The binder covered a largely helical surface of its target, an anti-sigma factor antagonist from Streptomycetaceae, where exposed hydrophobic side chains lay among polar and charged ones. All structures and binding outcomes described here were predicted by computation, and none was measured in an assay.

Target sequence: MDRGVVGTTGRDRLSVAVQQQGHCAIFTPAGELDHHTAELLREPMERSVDEGCTKLVVDCSKLEFCDSTGLNVLLGARLKAEAAGGGVHLAGLRPVVARVFEITGAEAVFTVHDTLAEALAG

Starting minibinder, 86 residues: SSEEEKARREERLIRELLNKIKKNALRLIRDGEKSPEEIKEILEFMINFLEEMKKFFEKSDEDYKPIIKEIEDVIEFLKELKKSLD

Modelled complex:
């Protein structure tokens, strides 16, 4: 890969929209969550907890890929939120990402909902 | 202290996850439904996940030594399972 001249980066493979509704912060990652893009999600989630959000919701409906680093971002956010008296809810996992949670058993330690509406209600 | 209470909650969550990973790994072997190559890929994913988690706790100032040891033990357990599939 001839990176220096073209200037392309792996960071454009993930975008994260952030929206706050009261004590709830909603994160919508779109694209691939991996080692190269992890901070794009980790940083805003940690910031929201530091700012006092008690409920973090991750809308995973546009999340196309998640490797072990991506899973660690979500776990780290849950640990931080739990320590602050809040929690993390995941919604709308696509089948390929849901399989990662299933084979690792990580679904046992996350609150997972079929839809964003359910995550916001719950 | 409040910091000690946070560490205890984090450790409890991680122990739940470690137990689930061990159970899933043993189930993969016991069920016999996947090829050795498929099982090794899953074990490798679990190992990488735990290695990164360990580094996260190692960068903390302290008081995570017991949970780091537990993570290391599960990593070794998974590596031995992976080796047994050769």
């Amino acid at each position: 890969m001839d990176r220096g001249v073209v200037g392309t980066t792996g960071r454009d493979r993930l975008s994260v929209a952030v929206q706050q509704q009261g004590h709830c912060a909603i994160f919508t990652p779109a694209g691939e969550l991996d080692h190269h893009t992890a901070e794009l999600l980790r940083e805003p989630m940690e910031r929201s907890v530091d700012e006092g959000c008690t409920k973090l919701v991750v809308d995973c409906s546009k999340l196309e890929f998640c490797d072990s680093t991506g899973l660690n971002v979500l776990l780290g956010a849950r640990l931080k939120a739990e320590a602050a008296g809040g929690g993390v809810h995941l919604a709308g996992l696509r089948p390929v990402v849901a399989r990662v949670f299933e084979i690792t058993g990580a679904e046992a330690v996350f609150t997972v909902h079929d839809t964003l509406a359910e995550a916001l209600a719950g | 202290s409040s910091e000690e209470e946070k560490a205890r909650r984090e450790e409890r969550l991680i122990r739940e996850l470690l137990n689930k990973i061990k159970k899933n790994a043993l189930r993969l072997i016991r069920d016999g439904e996947k090829s050795p190559e498929e099982i090794k890929e899953i074990l490798e994913f679990m190992i990488n996940f735990l290695e990164e988690m360990k580094k996260f706790f190692e960068k903390s100032d302290e008081d995570y030594k017991p949970i780091i040891k537990e993570i290391e033990d599960v990593i070794e357990f998974l590596k031995e399972l992976k080796k047994s599939l050769d």

The binder's second helix laid Phe45, Phe49, Met53 and Phe57 along the target from Asp67 to Leu79 and also reached target Ile103 and Thr104. Its first helix covered target Arg78, Gly105, Ala108 and Val109. Each candidate was made by changing the running best, initially this design.

The first candidate, L13A+E16M+K20F, sharply decreased predicted affinity. Binder Leu13 had rested against target Arg78 and Val109, whereas alanine only grazed Arg78. Phe20 kept the lysine's contact with target Gly105 but lost Ala108, and position 16 made no lasting contact as either residue. Thinner packing along the first helix may explain the loss.

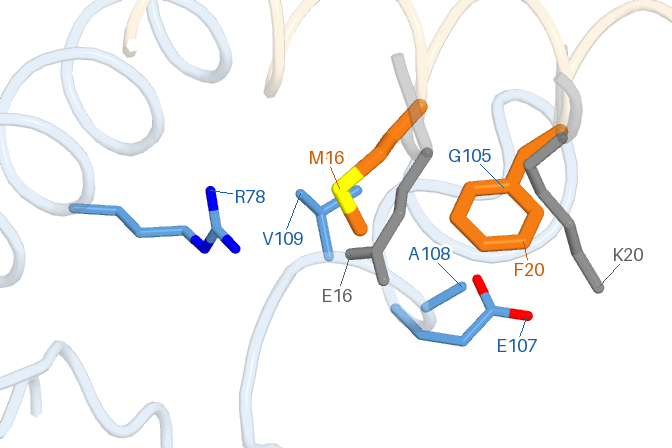
K20F and E16M near target Gly105, Glu107, Ala108 and Val109, with old side chains gray, new ones orange and target residues blue. These views use one predicted model apiece and draw its polar contacts as dashes; the text counts only contacts that most of the models share.

N48H+F49Y+F57A, all in the second helix, was predicted to be very damaging. Binder Phe49 had packed against target Leu71, Asn72 and Leu75, and Phe57 against target Leu79. The candidate could not be placed reliably, so a cost from burying a hydroxyl or removing a ring remained conjecture.

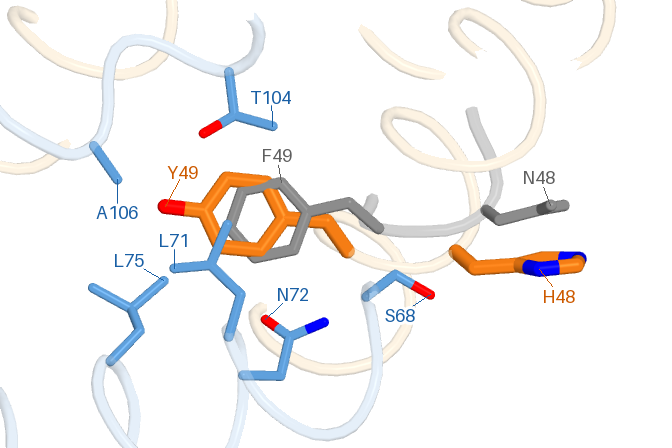
F49Y and N48H beside target Ser68, Leu71, Asn72 and Leu75.

With E10F+F45M+E52I, predicted affinity decreased greatly. Binder Phe10 added a contact with target Glu82, but Met45 retained only Thr104 from a target patch that had included Asp67, Ser68 and Val100. Isoleucine also could not replace the hydrogen bonds from binder Glu52 to target Ser68 and Thr69.

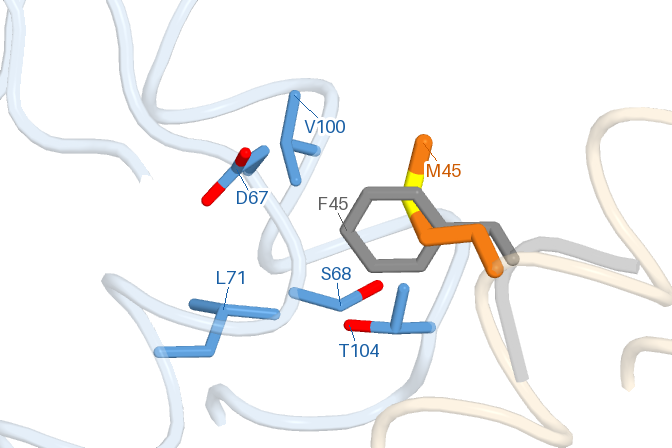
F45M among target Asp67, Ser68, Val100 and Thr104.

L13A+F45Y+F49L brought a large decrease in predicted affinity. It shortened the side chain facing target Val109 and altered both central rings of the second helix, making one more polar and the other aliphatic. No dependable binding arrangement emerged to show which mattered most.

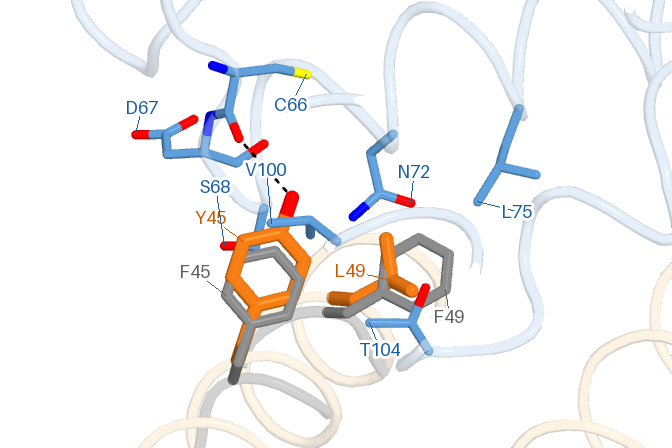
F45Y and F49L with target Asp67, Ser68, Asn72, Leu75 and Thr104.

L17V+N24Q+N48L was predicted to be severely damaging. Binder Leu17 had leaned on target Val109, while Asn24 brushed the target from Glu102 to Gly105 and Asn48 brushed Ser68. The new complex was uncertain, and these modest earlier contacts did not explain so large a loss.

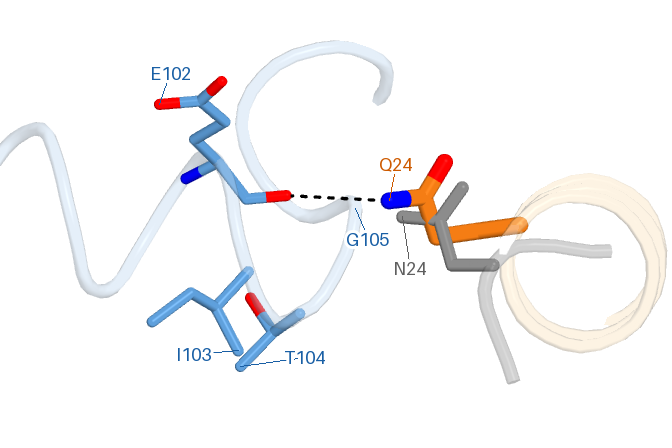
N24Q beside target Glu102, Ile103, Thr104 and Gly105.

K20R+F45L+Y64F decreased predicted affinity. Binder Arg20 formed a salt bridge with target Glu107 but left Gly105, and Leu45 kept target Asp67, Ser68 and Thr104 while losing Val100. Binder position 64, in a loop, stayed clear of the interface. The new charge pair evidently did not offset the combined costs.

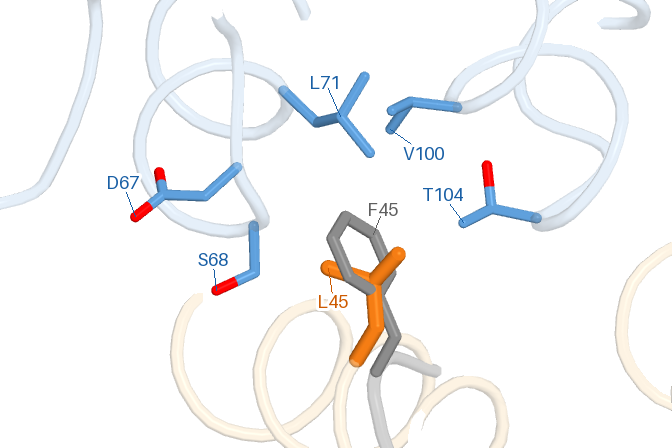
F45L among target Asp67, Ser68, Val100 and Thr104.

For E10Y+I42W+N48Y, predicted affinity decreased steeply. Binder Glu10 had lain against target Leu79, and Ile42 against target Ile103. Three bulky aromatics may have crowded the interface, although the candidate's placement was too uncertain to tell.

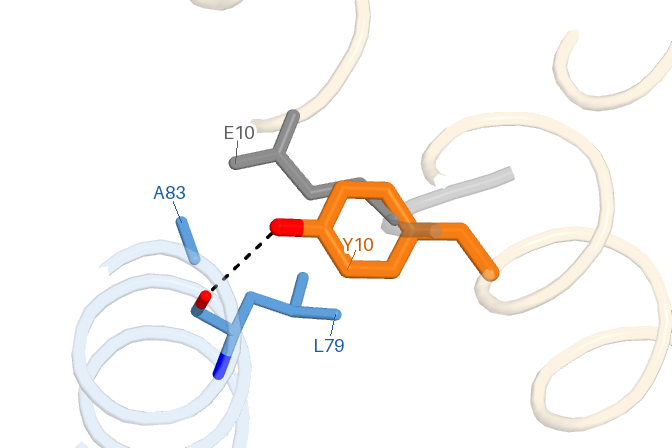
E10Y near target Leu79 and Ala83.

I21A+E33S+N48S greatly increased predicted affinity and became the running best. The new residues did little directly: Ala21 grazed target Ile103 and Thr104, Ser48 grazed target Ser68 and Asn72, and Ser33, in a loop, had no stable partner. Elsewhere, binder Glu10 gained a salt bridge to target Arg78, and binder Leu17 and Leu28 gained packing on target Ala106 and Ile103, respectively. Binder Ile42 lost its packing on target Ile103, as did Glu52 on target Thr69. Smaller side chains may have let the helices settle differently, but no single change could be credited.

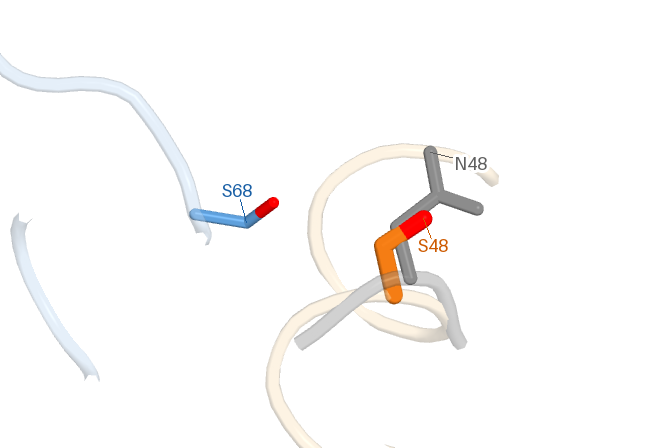
N48S next to target Ser68.

On this new background, L13M+I14T+F57T was predicted to be strongly damaging. Binder Met13 packed more fully against target Arg78 and Val109, Thr14 still skimmed Val109, and binder Ser48 gained a hydrogen bond to target Ser68. However, Thr57 no longer reached target Leu79, and binder Phe49 lost target Ala106. Two threonines, which suit helices poorly, may have added to the cost.

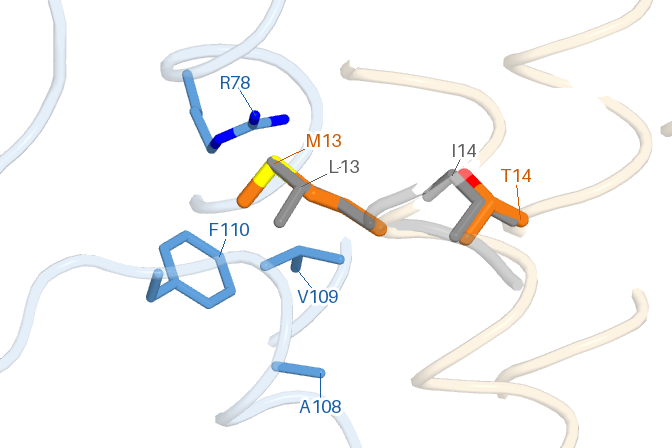
L13M and I14T with target Arg78, Ala108, Val109 and Phe110.

K6R+L13N+F57G also decreased predicted affinity by a wide margin. Binder Arg6 remained peripheral and Asn13 met target Val109, but glycine left no side chain to cover target Leu79. This again suggested a need for bulk at position 57, though glycine could also have loosened the helix.

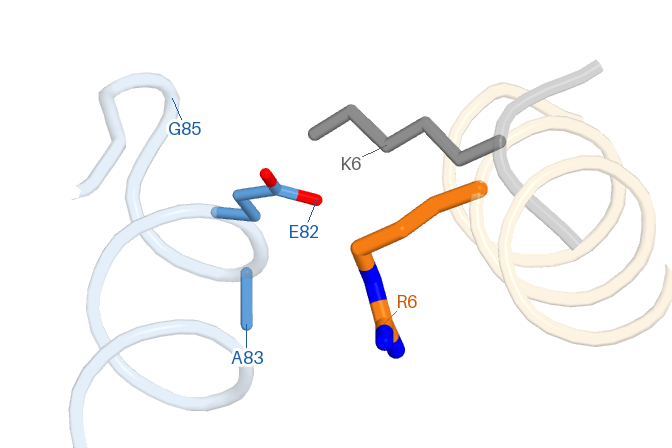
K6R near target Glu82, Ala83 and Gly85.

Predicted affinity decreased with K6D+L13I+E16R. Binder Ile13 packed against target Val109, but Asp6 gave up light contacts around target Glu82, and Arg16 only skimmed target Ala108, where glutamate had packed. Binder Phe49 also lost target Ala106, so the effects seemed to extend to the second helix.

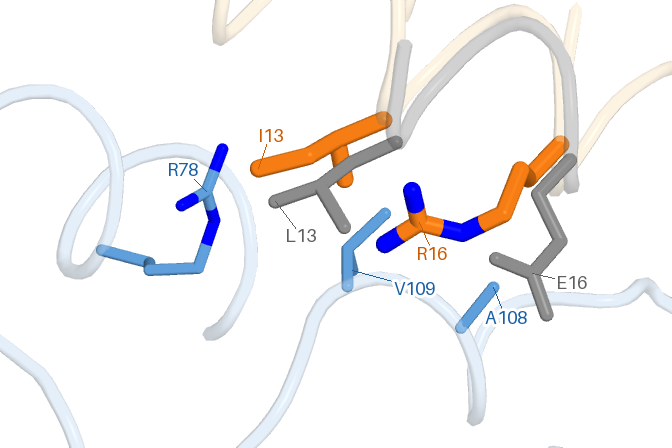
L13I and E16R beside target Arg78, Ala108 and Val109.

R9T+L28H+F49Q was predicted to be highly damaging. Binder Arg9 had formed a salt bridge with target Glu82, Leu28 had covered target Ile103, and Phe49 had sat among target Leu71, Asn72, Thor104 and Ala106. Polar replacements plausibly suited the latter two sites poorly, but there was no trustworthy complex to inspect.

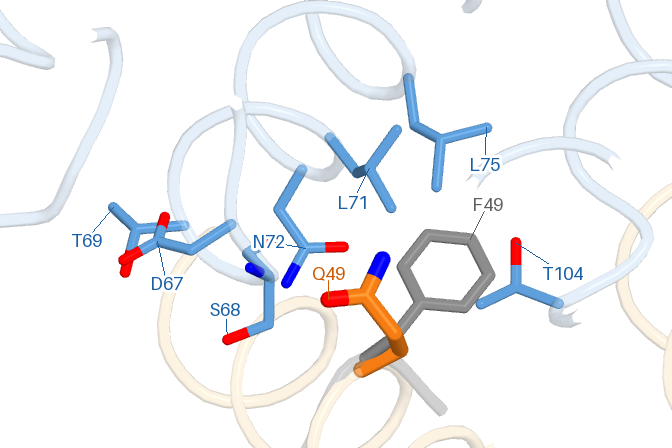
F49Q among target Leu71, Asn72, Leu75 and Thr104.

L17A+F45L+F57Y was predicted to be advantageous, and all three changes were carried into the running best. Binder Tyr57 kept a ring on target Leu79. Ala17 made only light contacts where leucine had packed on target Gly105, Ala106 and Val109, and Leu45 released target Leu71 and Val100 while holding Asp67, Ser68 and Thr104. Binder Ile42 and Met46 both gained packing on target Ile103, although Phe49 lost target Thr104. The benefit may have come from this redistribution. Since F45L had also appeared in a losing candidate, leucine could not be called better in itself.

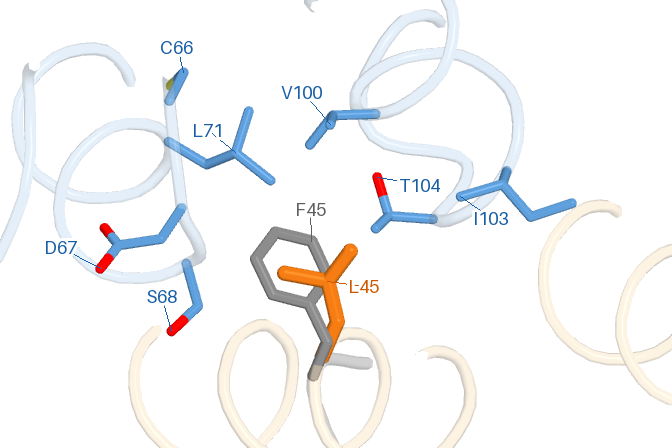
F45L with target Asp67, Ser68, Leu71, Val100, Ile103 and Thr104.

L28I+E52L+F56R was predicted to be tolerated, leaving the running best in place. Binder Ile28 stayed marginal at target Ile103, and Leu52 added contact with target Ser68. Arg56 lost the ring's packing on target Leu75 but kept Gly76 and Leu79 and hydrogen-bonded to Asn72. Binder Phe49 and Met53 meanwhile lost their backbone hydrogen bonds to that asparagine, suggesting a roughly even exchange.

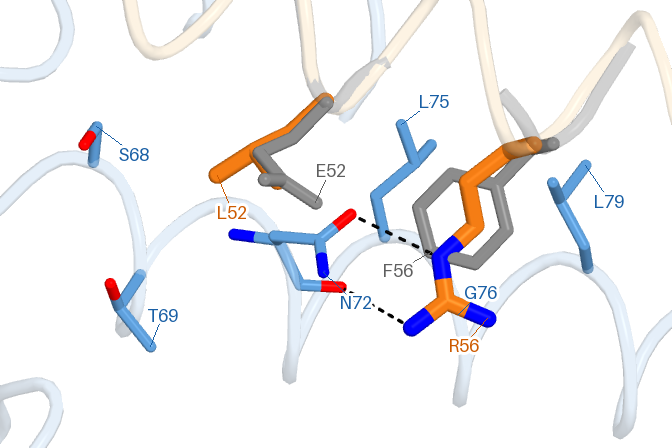
F56R and E52L along target Ser68, Asn72, Leu75, Gly76 and Leu79.

K6Y+E11I+E52L left predicted affinity about the same and was not carried forward. Binder Tyr6 gained packing and a hydrogen bond at target Glu82, while Ile11 stayed out of contact. Leu52 again added target Ser68, and the backbone bond from binder Phe49 to target Asn72 again disappeared, perhaps cancelling the gains.

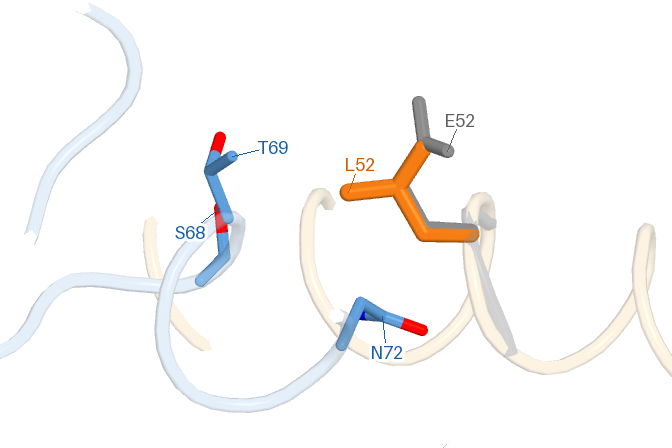
E52L beside target Ser68, Thr69 and Asn72.

I14L+N24H+F49N sharply decreased predicted affinity. Binder Ile14 had only brushed target Val109, but Asn24 had hydrogen-bonded to the backbone of target Glu102 and Ile103, and Phe49 had packed on target Leu71, Asn72 and Ala106. Disturbing a polar anchor and a hydrophobic one together was a likely cause, though the new contacts could not be established.

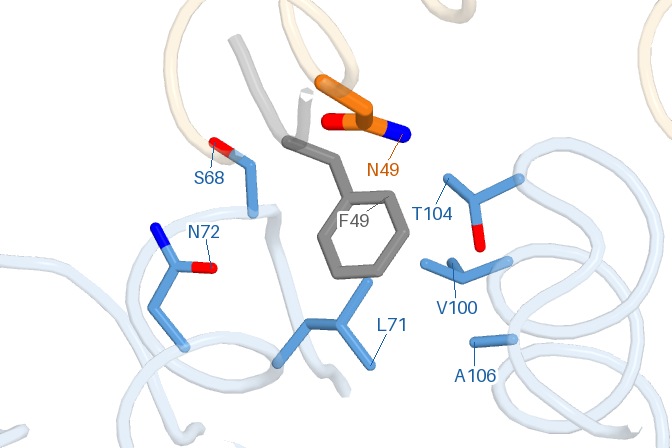
F49N among target Leu71, Asn72, Thr104 and Ala106.

R9Q+M46E+E52Y was predicted to be very damaging. It removed the charge paired with target Glu82, enlarged the residue on target Asn72, and put a carboxylate where binder Met46 had covered target Ile103 and Thr104. Burying that charge would probably be costly, but no reliable arrangement was obtained to confirm it.

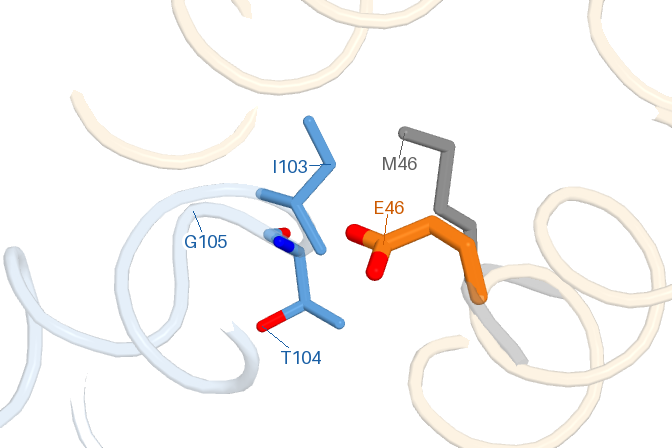
M46E, laid onto the earlier design's pose, near target Ile103, Thr104 and Gly105.

The best design overall combined I21A+E33S+N48S with L17A+F45L+F57Y. Its predicted affinity was far above that of the start, and its interface was modelled with confidence.

Final sequence: SSEEEKARREERLIREALNKAKKNALRLIRDGSKSPEEIKEILELMISFLEEMKKFYEKSDEDYKPIIKEIEDVIEFLKELKKSLD

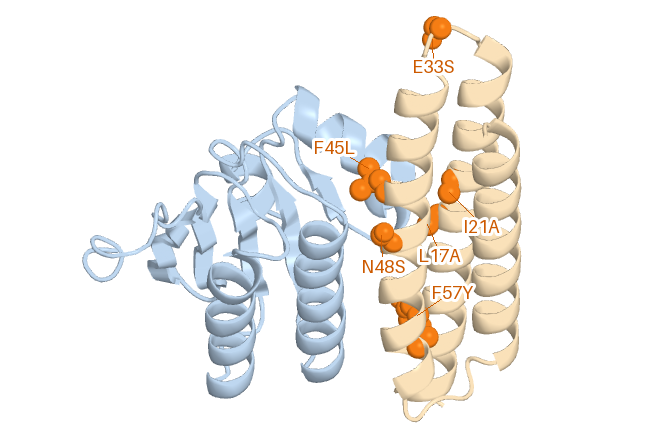
The final complex, with the target pale blue, the binder pale orange and side chains that differ from the start as orange spheres.

Overall, the predictions favored a hydrophobic ridge along the binder's second helix. Ile42 and Met46 covered target Ile103, leucine or phenylalanine at 45 met target Asp67, Ser68 and Thr104, and Phe49 sat on target Leu71, Asn72 and Ala106. Farther along, binder Met53 and Phe56 covered target Leu75, and an aromatic ring at 57 covered target Leu79. On the first helix, the favored design used polar partners: Asn24 for the target backbone at Glu102 and Ile103, and Arg9, Glu10 and Lys20 for target Glu82, Arg78 and Glu107, respectively. Small residues at binder positions 17, 21 and 48 accompanied the gains, while Tyr6, Leu52 and Arg56 were tolerated in their combinations.

The predictions disfavored candidates that replaced binder Phe49, removed the ring at 57, charged position 46 or put bulky residues at 48. Because every change came with others, these preferences remained inferences from combinations. Added contacts at the rim did not rescue candidates that lost packing along the ridge.